Researcher: How does a small protein grip a surface where aromatic and aliphatic patches lie among charged side chains and polar loops? The target is a cysteine/serine endopeptidase inhibitor from Streptomyces xanthochromogenes, and the binder is an 85-residue minibinder.

Target: MRLARWSGVLTAAVVGLAFGSGTAHADIPIGQPMSGKATYYNDKGYGACGTLIDASSQDLVAVSPAWWTTANPNNDPLCKGISIQVTYQGKTIRIPVRDKCLSCDSTHIDLSQTAFRKFAPLDVGVINGITWKFVK

Starting binder: DEELKEIVREIAEEAVEEVEEELEDEEGIEFLARVQIPNDEPNKIYIDVYAVEDGQFDLAEEYEGDIEVPSDVPMNFRMSIPYIR

Modelled complex:
């Protein structure tokens, strides 16, 4: 048995502070290109949008918490017809947003295994220098 | 692999229990812990704890912590763990 240490913080306490953050936000920047890295996963289960997904067989993407705005992610604007368009080495693919990547900074995308494989061999693990943008 | 899943399950249970203690409110609340360990930071673990009501997720708490990972994995690890009370 390995004891993992929780060094994370229950910062804001669960009290409604987490709910009333007050950051009026952020429209999804449709059409704005961003540069970052891509990783991948192949898990099956319910994604943040509340639908059952299979990242081993379906093209989909998880994006940074920075773009999610609702406490109920199932109803987040990201889950209502938003995709990303990803370009790497001259190849461009459109991929629907279905999930949240908890560890991703704002320009980092976490592709399904099938989507990642279209850009690079799986044993590469991380692709740097991708360009992507939200699209409808 | 199975060993990692068992470790993750234990960590997620602790996270859910902390949320349950803070809420103090209700019996019968379903929780869902969604866990991620990034392949490029494999000593980090991230957990969202959702209260689940009528099939809808409501984010109750976000946790970030440290973990020992047995080996390098070329992809991000993810796991979703339901808790029914």
């Amino acid at each position: 048995m390995r004891l993992a240490r929780w060094s994370g913080v229950l910062t804001a306490a669960v009290v409604g502070l987490a709910f009333g953050s007050g950051t009026a936000h952020a429209d999804i920047p449709i059409g704005q290109p961003m540069s970052g890295k891509a990783t991948y996963y192949n898990d099956k289960g319910y994604g943040a949008c509340g639908t059952l997904i299979d990242a081993s067989s379906q093209d989909l993407v998880a994006v940074s918490p920075a773009w999610w705005t609702t406490a109920n992610p199932n109803n987040d604007p990201l889950c209502k017809g938003i995709s990303i368009q990803v370009t790497y080495q001259g190849k461009t693919i459109r991929i629907p947003v279905r999930d949240k990547c908890l560890s991703c900074d704002s320009t980092h995308i976490d592709l399904s295994q099938t989507a990642f494989r279209k850009f690079a061999p799986l044993d590469v693990g991380v692709i740097n220098g991708i360009t992507w943008k939200f699209v409808k | 692999d199975e060993e990692l899943k068992e470790i993750v399950r234990e960590i997620a249970e602790e996270a859910v229990e902390e949320v349950e203690e803070e809420l103090e409110d209700e019996e019968g609340i379903e929780f869902l812990a969604r866990v991620q360990i990034p392949n490029d930071e494999p000593n980090k673990i991230y957990i969202d704890v959702y209260a689940v009501e009528d099939g809808q997720f409501d984010l109750a708490e976000e946790y970030e912590g440290d973990i020992e990972v047995p080996s390098d994995v070329p992809m991000n690890f993810r796991m979703s763990i339901p808790y029914i009370r």

Modeller: It has to cover those patches while giving buried polar groups suitable partners. However plausible they look, all structures and binding effects here are computed, not measured.

Researcher: Assume D58F/R78F enters the binder. D58, in strand 3, grazes target A71 and N72. R78, in strand 4, lies against target Y41 and D43, forms salt bridges with D99 and D110, and hydrogen-bonds to the K100 backbone. Is binding predicted to drop?

Modeller: No, it is predicted to rise. F58 rests on target N72, and F78 on Y41, D43 and D110. Binder R34 leaves target G47 and gains a salt bridge with D43. Ring packing may outweigh the lost polar bonds, though neither change is isolated. This becomes the parent sequence.

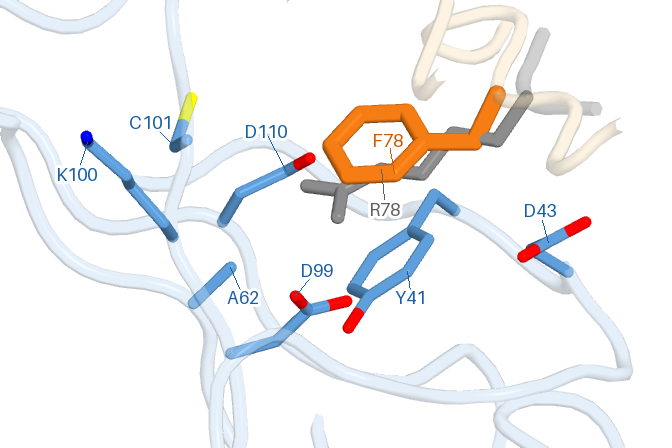
R78F near target Y41, D43, D99 and D110, with the old side chain gray, the new one orange and target residues blue. In every panel, a dashed line is a polar contact in that particular model; the text counts only contacts that most of the models share.

Researcher: Binder loop residue N39 skims target T39, G125 and V126. In strand 3, E64 has no steady contact, while F57 touches target Y46, G50, P73 and N74, its backbone bonding to N72 and N74. Is N39D/F57L/E64R deleterious?

Modeller: Yes, severely, in the prediction. No reliable complex emerges. Losing the ring at 57 may matter, but three changes share the blame.

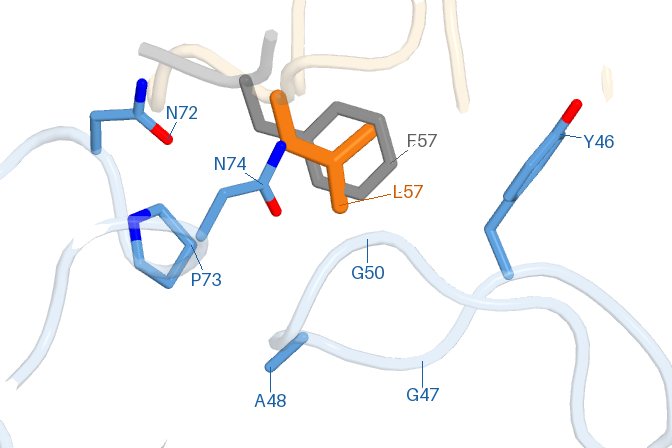
F57L beside target Y46, G50, P73 and N74.

Researcher: Should E61L/N76V/S80N go into affinity maturation? Binder E61 lacks a steady partner. Loop residue N76 hydrogen-bonds to target T39, D110 and the Y40 backbone, and S80, in strand 4, to D43.

Modeller: No, it seems to undermine predicted binding badly, and the binder's placement becomes uncertain. Valine cannot make asparagine's side-chain hydrogen bonds, which is one possible cause.

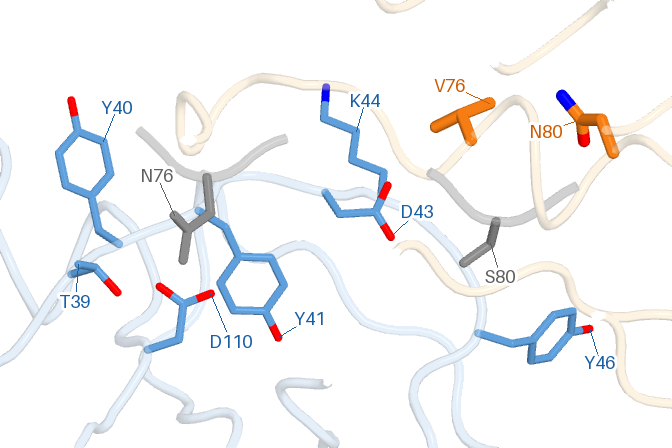
N76V/S80N, overlaid on the parent's pose, near target T39, Y40, D43 and D110.

Researcher: Does F57M/F78W disrupt association? It replaces the binder's rings against target P73 and Y41.

Modeller: Yes, predicted association is weaker. M57 retains only target P73 and N74. W78 reaches K100, C101 and L102 and hydrogen-bonds to D110, and binder E62 pairs with target K100. However, binder Q56 loses its bond to target N75, and binder L59 its packing on A71. Losses along strand 3 may outweigh the gains.

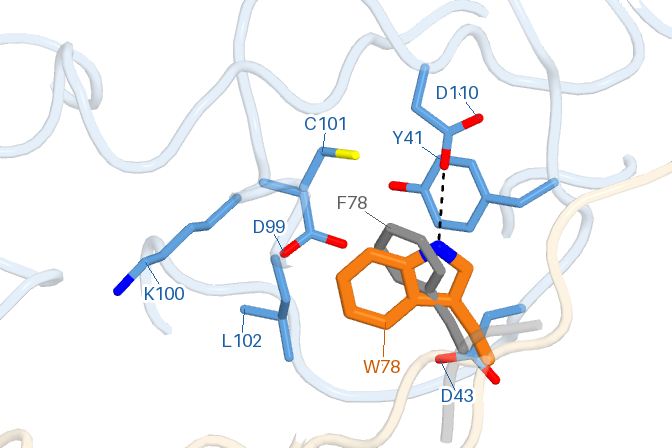
F78W among target Y41, D43, L102 and D110.

Researcher: True or false: F57M/Y63R makes a weaker binder. It replaces the same ring at 57, plus a strand 3 tyrosine without steady contacts.

Modeller: True, it is predicted to be weaker. M57 touches target A48 and P73 but misses Y46, R63 only brushes target W6, and binder L59 again stops packing on A71. Flexible methionine probably covers this patch less well than a ring.

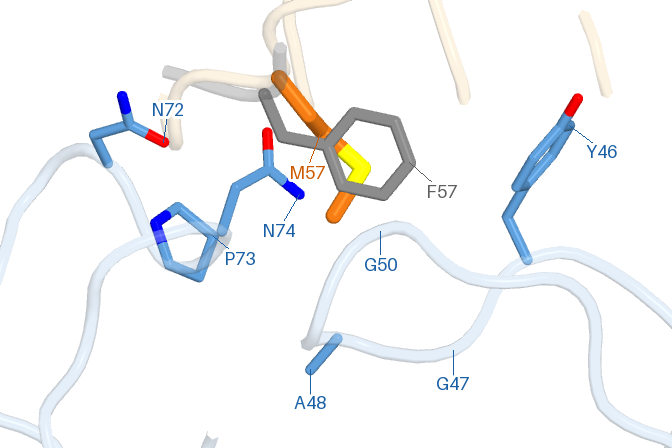
F57M near target Y46, A48, P73 and N74.

Researcher: Assume D48Y/Q56N/S80N is introduced. Binder D48, in strand 2, pairs with target K100 and touches L102; Q56 and S80 hydrogen-bond to target N75 and D43. Is binding predicted to drop?

Modeller: Yes, it is predicted to drop steeply, with no dependable arrangement. Removing a charge pair and altering the reach of two hydrogen-bonding groups could each contribute.

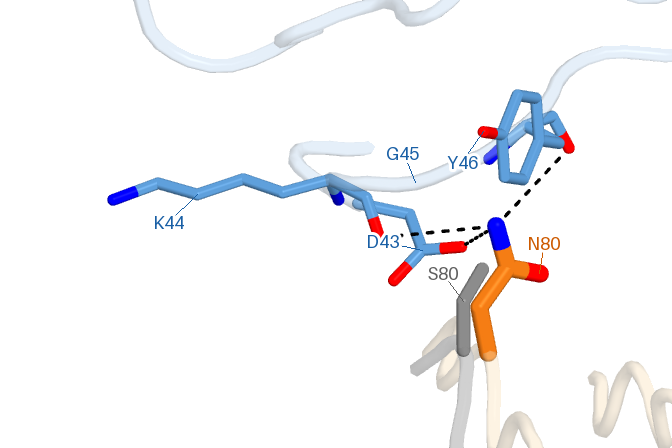
S80N beside target D43, K44 and Y46.

Researcher: Is Y50A/F57W deleterious? Binder Y50, in strand 2, and F57 both lean on target P73.

Modeller: Yes, the predicted loss is large, and the docking is unresolved. Aromatic faces suit proline, so alanine may strip away useful support. Tryptophan's own effect cannot be separated here.

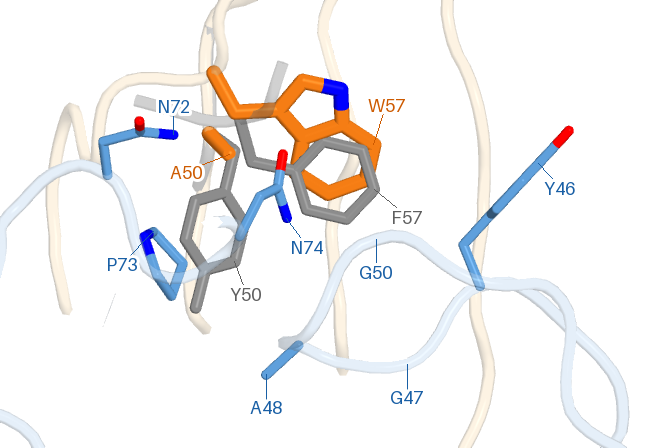
Y50A/F57W, superimposed on the parent's pose, around target Y46, P73 and N74.

Researcher: Should E14M/Y50A/G65E go into affinity maturation? Binder E14, in the helix, and G65, in strand 3, have no lasting contacts; Y50 rests on target P73.

Modeller: No, predicted binding suffers greatly, with no trustworthy pose. A second setback involving Y50A suggests that the tyrosine matters, without isolating it.

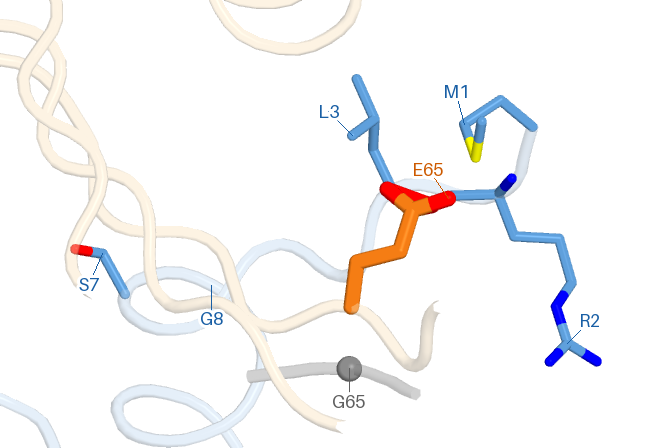
G65E with target M1, R2, L3 and S7.

Researcher: Does Q36E/D48L/P74K disrupt association? Binder Q36, in strand 1, touches target C101 and L102 and hydrogen-bonds to the K100 and L102 backbone. D48 pairs with target K100, and binder loop residue P74 grazes target Y40, L122 and G125.

Modeller: Yes, predicted association is heavily disrupted, leaving no credible complex. Glutamate lacks glutamine's hydrogen-bond donor and leucine cannot pair with lysine, so either might be responsible.

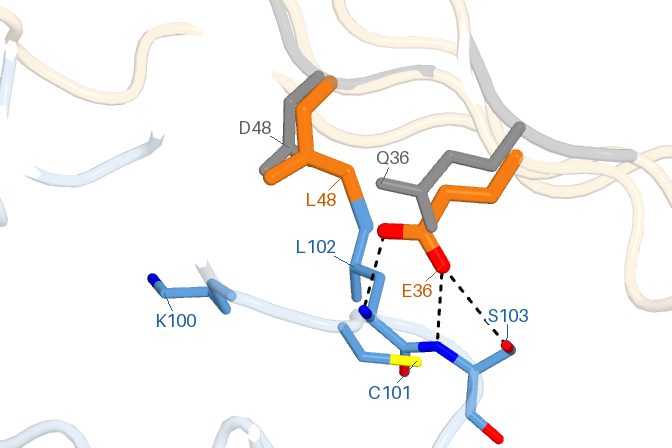
Q36E/D48L beside target K100, C101, L102 and S103.

Researcher: True or false: F57L/E61Q weakens the binder. F57 spans target Y46 to P73, while E61 has no regular partner.

Modeller: True, it is predicted to be much weaker. L57 keeps target P73 and N74 but loses Y46 and G50, and Q61 just brushes A13. Binder E62 and M75 gain contacts, yet Q56 loses its bond to target N75 and L59 its packing on A71. Leucine is probably too small to bridge the two sides.

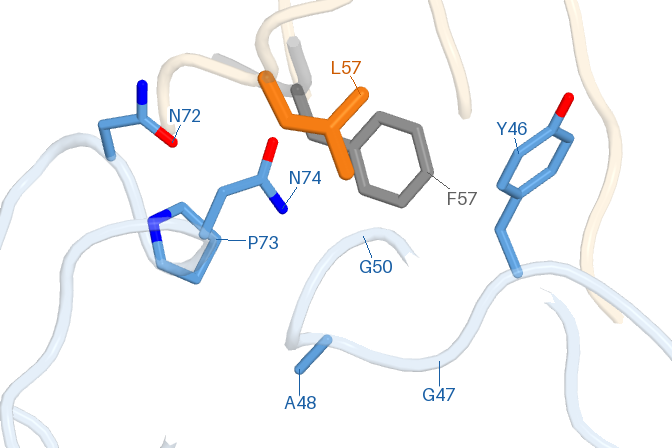
F57L between target Y46, G50, P73 and N74.

Researcher: Assume G55P/E62R is introduced. Binder G55, in a loop, lightly touches target N74, and E62, in strand 3, lightly touches K100. Is binding predicted to drop?

Modeller: Yes, it is predicted to drop sharply. P55 still only skims target N74, while R62 puts positive charge beside K100. The same Q56 and L59 contacts disappear. Repulsion is a likely contributor, and proline may also strain the loop.

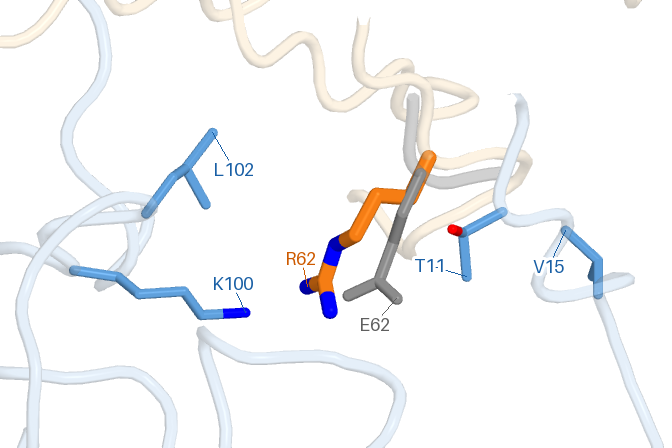
E62R near target K100 and L102.

Researcher: Is Q56R/L59Q deleterious? Binder Q56 hydrogen-bonds to target N75, and L59 meets A71 through both packing and a backbone hydrogen bond.

Modeller: Yes, strongly so in the model. The binder shifts, R56 merely grazes target N72 and N74, and Q59 keeps only the backbone bond. This loop seems to suit a neutral amide at 56 and a nonpolar side chain at 59.

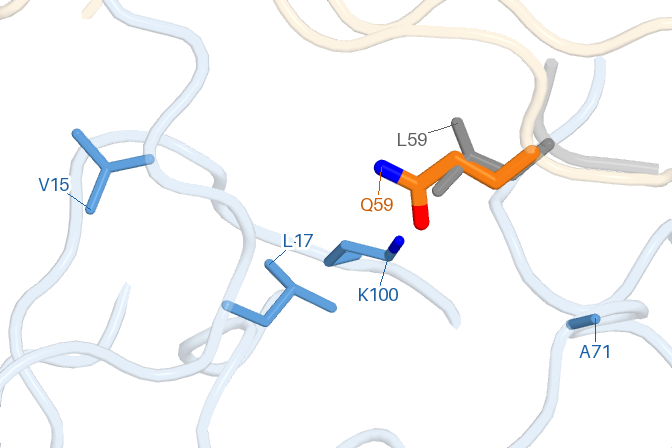
L59Q with target V15, L17 and A71.

Researcher: Should E14I/E61F/D66L go into affinity maturation? None of these binder acids contacts the target steadily.

Modeller: No, it seems to undermine predicted binding. I14 settles against target W6, F61 and L66 find no steady partner, and the pose moves. The contacts don't explain the loss.

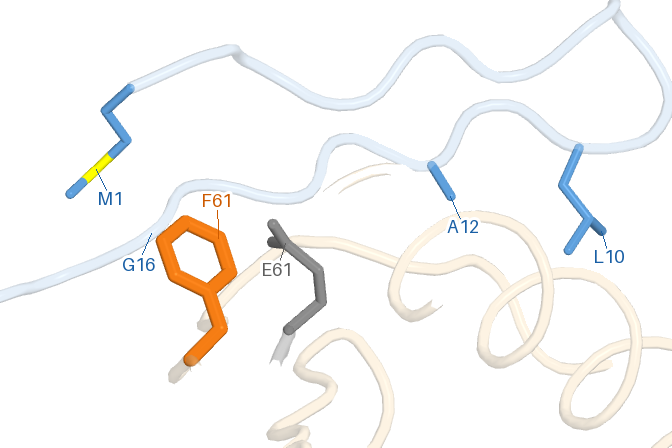
E61F with target L10, A12 and G16.

Researcher: Does P38T/F57K/S80A disrupt association? Binder P38, in strand 1, rests on target S103, F57 covers the patch around P73, and S80 bonds to D43.

Modeller: Yes, predicted association falls drastically, with no well-defined placement. Trading a ring for a charge and deleting a hydroxyl are both plausible costs.

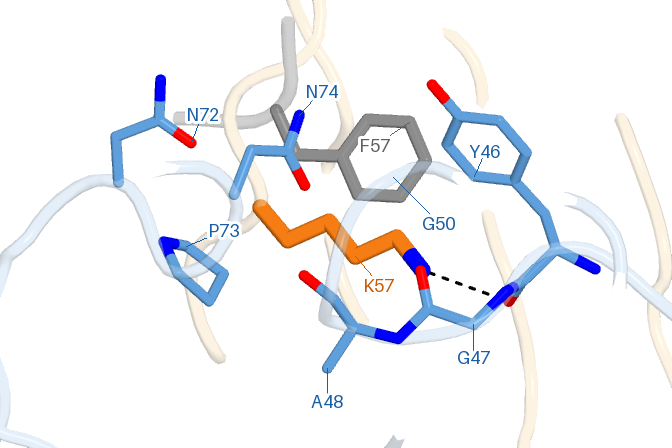
F57K near target Y46, P73 and N74.

Researcher: True or false: Q56L/P74L makes a weaker binder. Binder Q56 bonds to target N75, and P74 sits loosely by target Y40, L122 and G125.

Modeller: True, modelled binding is far weaker and the pose unreliable. Leucine cannot replace the amide's hydrogen bond, and losing proline may loosen the binder's loop.

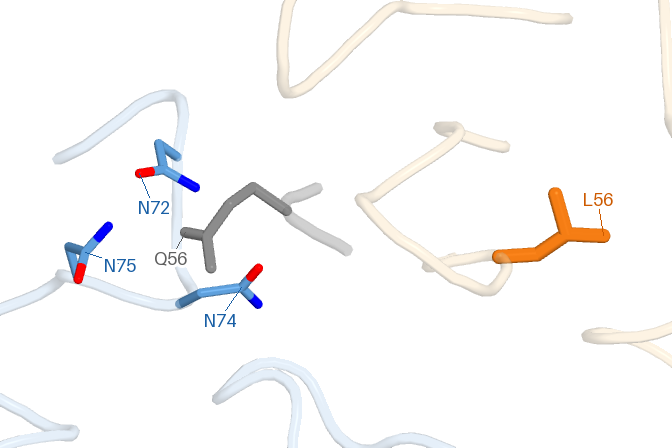
Q56L, laid onto the parent's pose, beside target N72, N74 and N75.

Researcher: Assume F57W/Y63F/E64K is introduced. Binder F57 touches target Y46, G50, P73 and N74; Y63 and E64 touch nothing steadily. Is binding predicted to drop?

Modeller: No, it is predicted to rise, so these changes are kept. W57 covers target Y46, G47, A48, P73 and N74, and binder M75 gains target Y41. F63 and K64 make no steady contact. The broader ring is the likeliest cause, though not isolated. The earlier tryptophan variant lacked binder Y50, which may explain the difference.

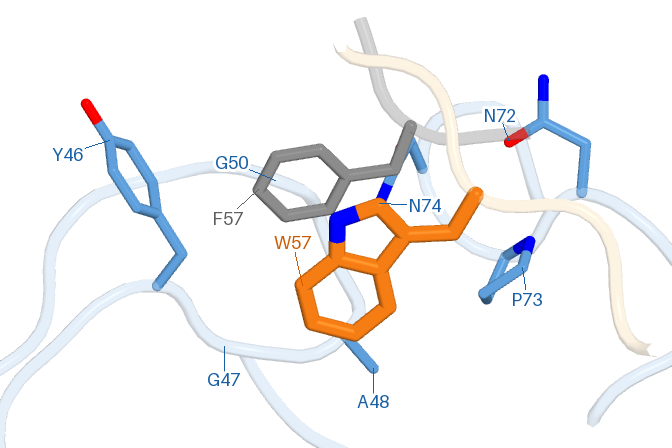
F57W among target Y46, G47, A48, P73 and N74.

Researcher: Which design is best overall?

Modeller: The one carrying F57W/D58F/Y63F/E64K/R78F. It is predicted to bind far better than the start, with a confidently modelled interface.

Final binder: DEELKEIVREIAEEAVEEVEEELEDEEGIEFLARVQIPNDEPNKIYIDVYAVEDGQWFLAEEFKGDIEVPSDVPMNFFMSIPYIR

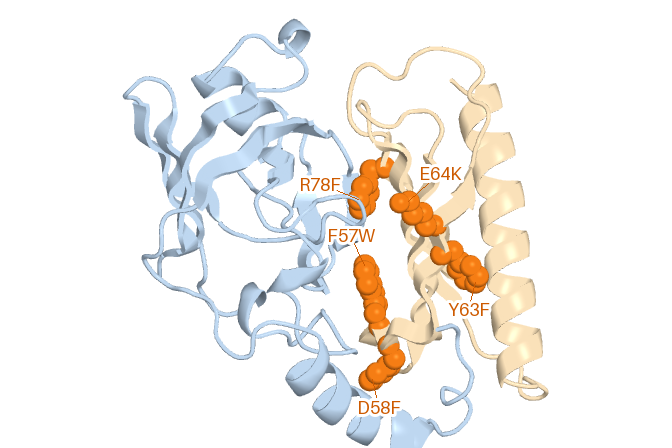
The whole final complex, target pale blue and binder pale orange, with side chains that differ from the start as orange spheres.

Researcher: What does this target want from a binder?

Modeller: The predictions favor aromatic side chains at binder 50 and 57 around target P73, at 58 against N72, and at 78 against Y41, with leucine at 59 on A71. They favor keeping binder Q36, Q56, N76 and S80 for hydrogen bonds, R34 facing target D43 and D99, and acids at binder 48 and 62 facing target K100.

They disfavor nonaromatic residues at binder 57, alanine at 50, positive charge beside target K100, and added hydrophobic groups without partners. Every variant combines changes, so each single-position preference remains an inference.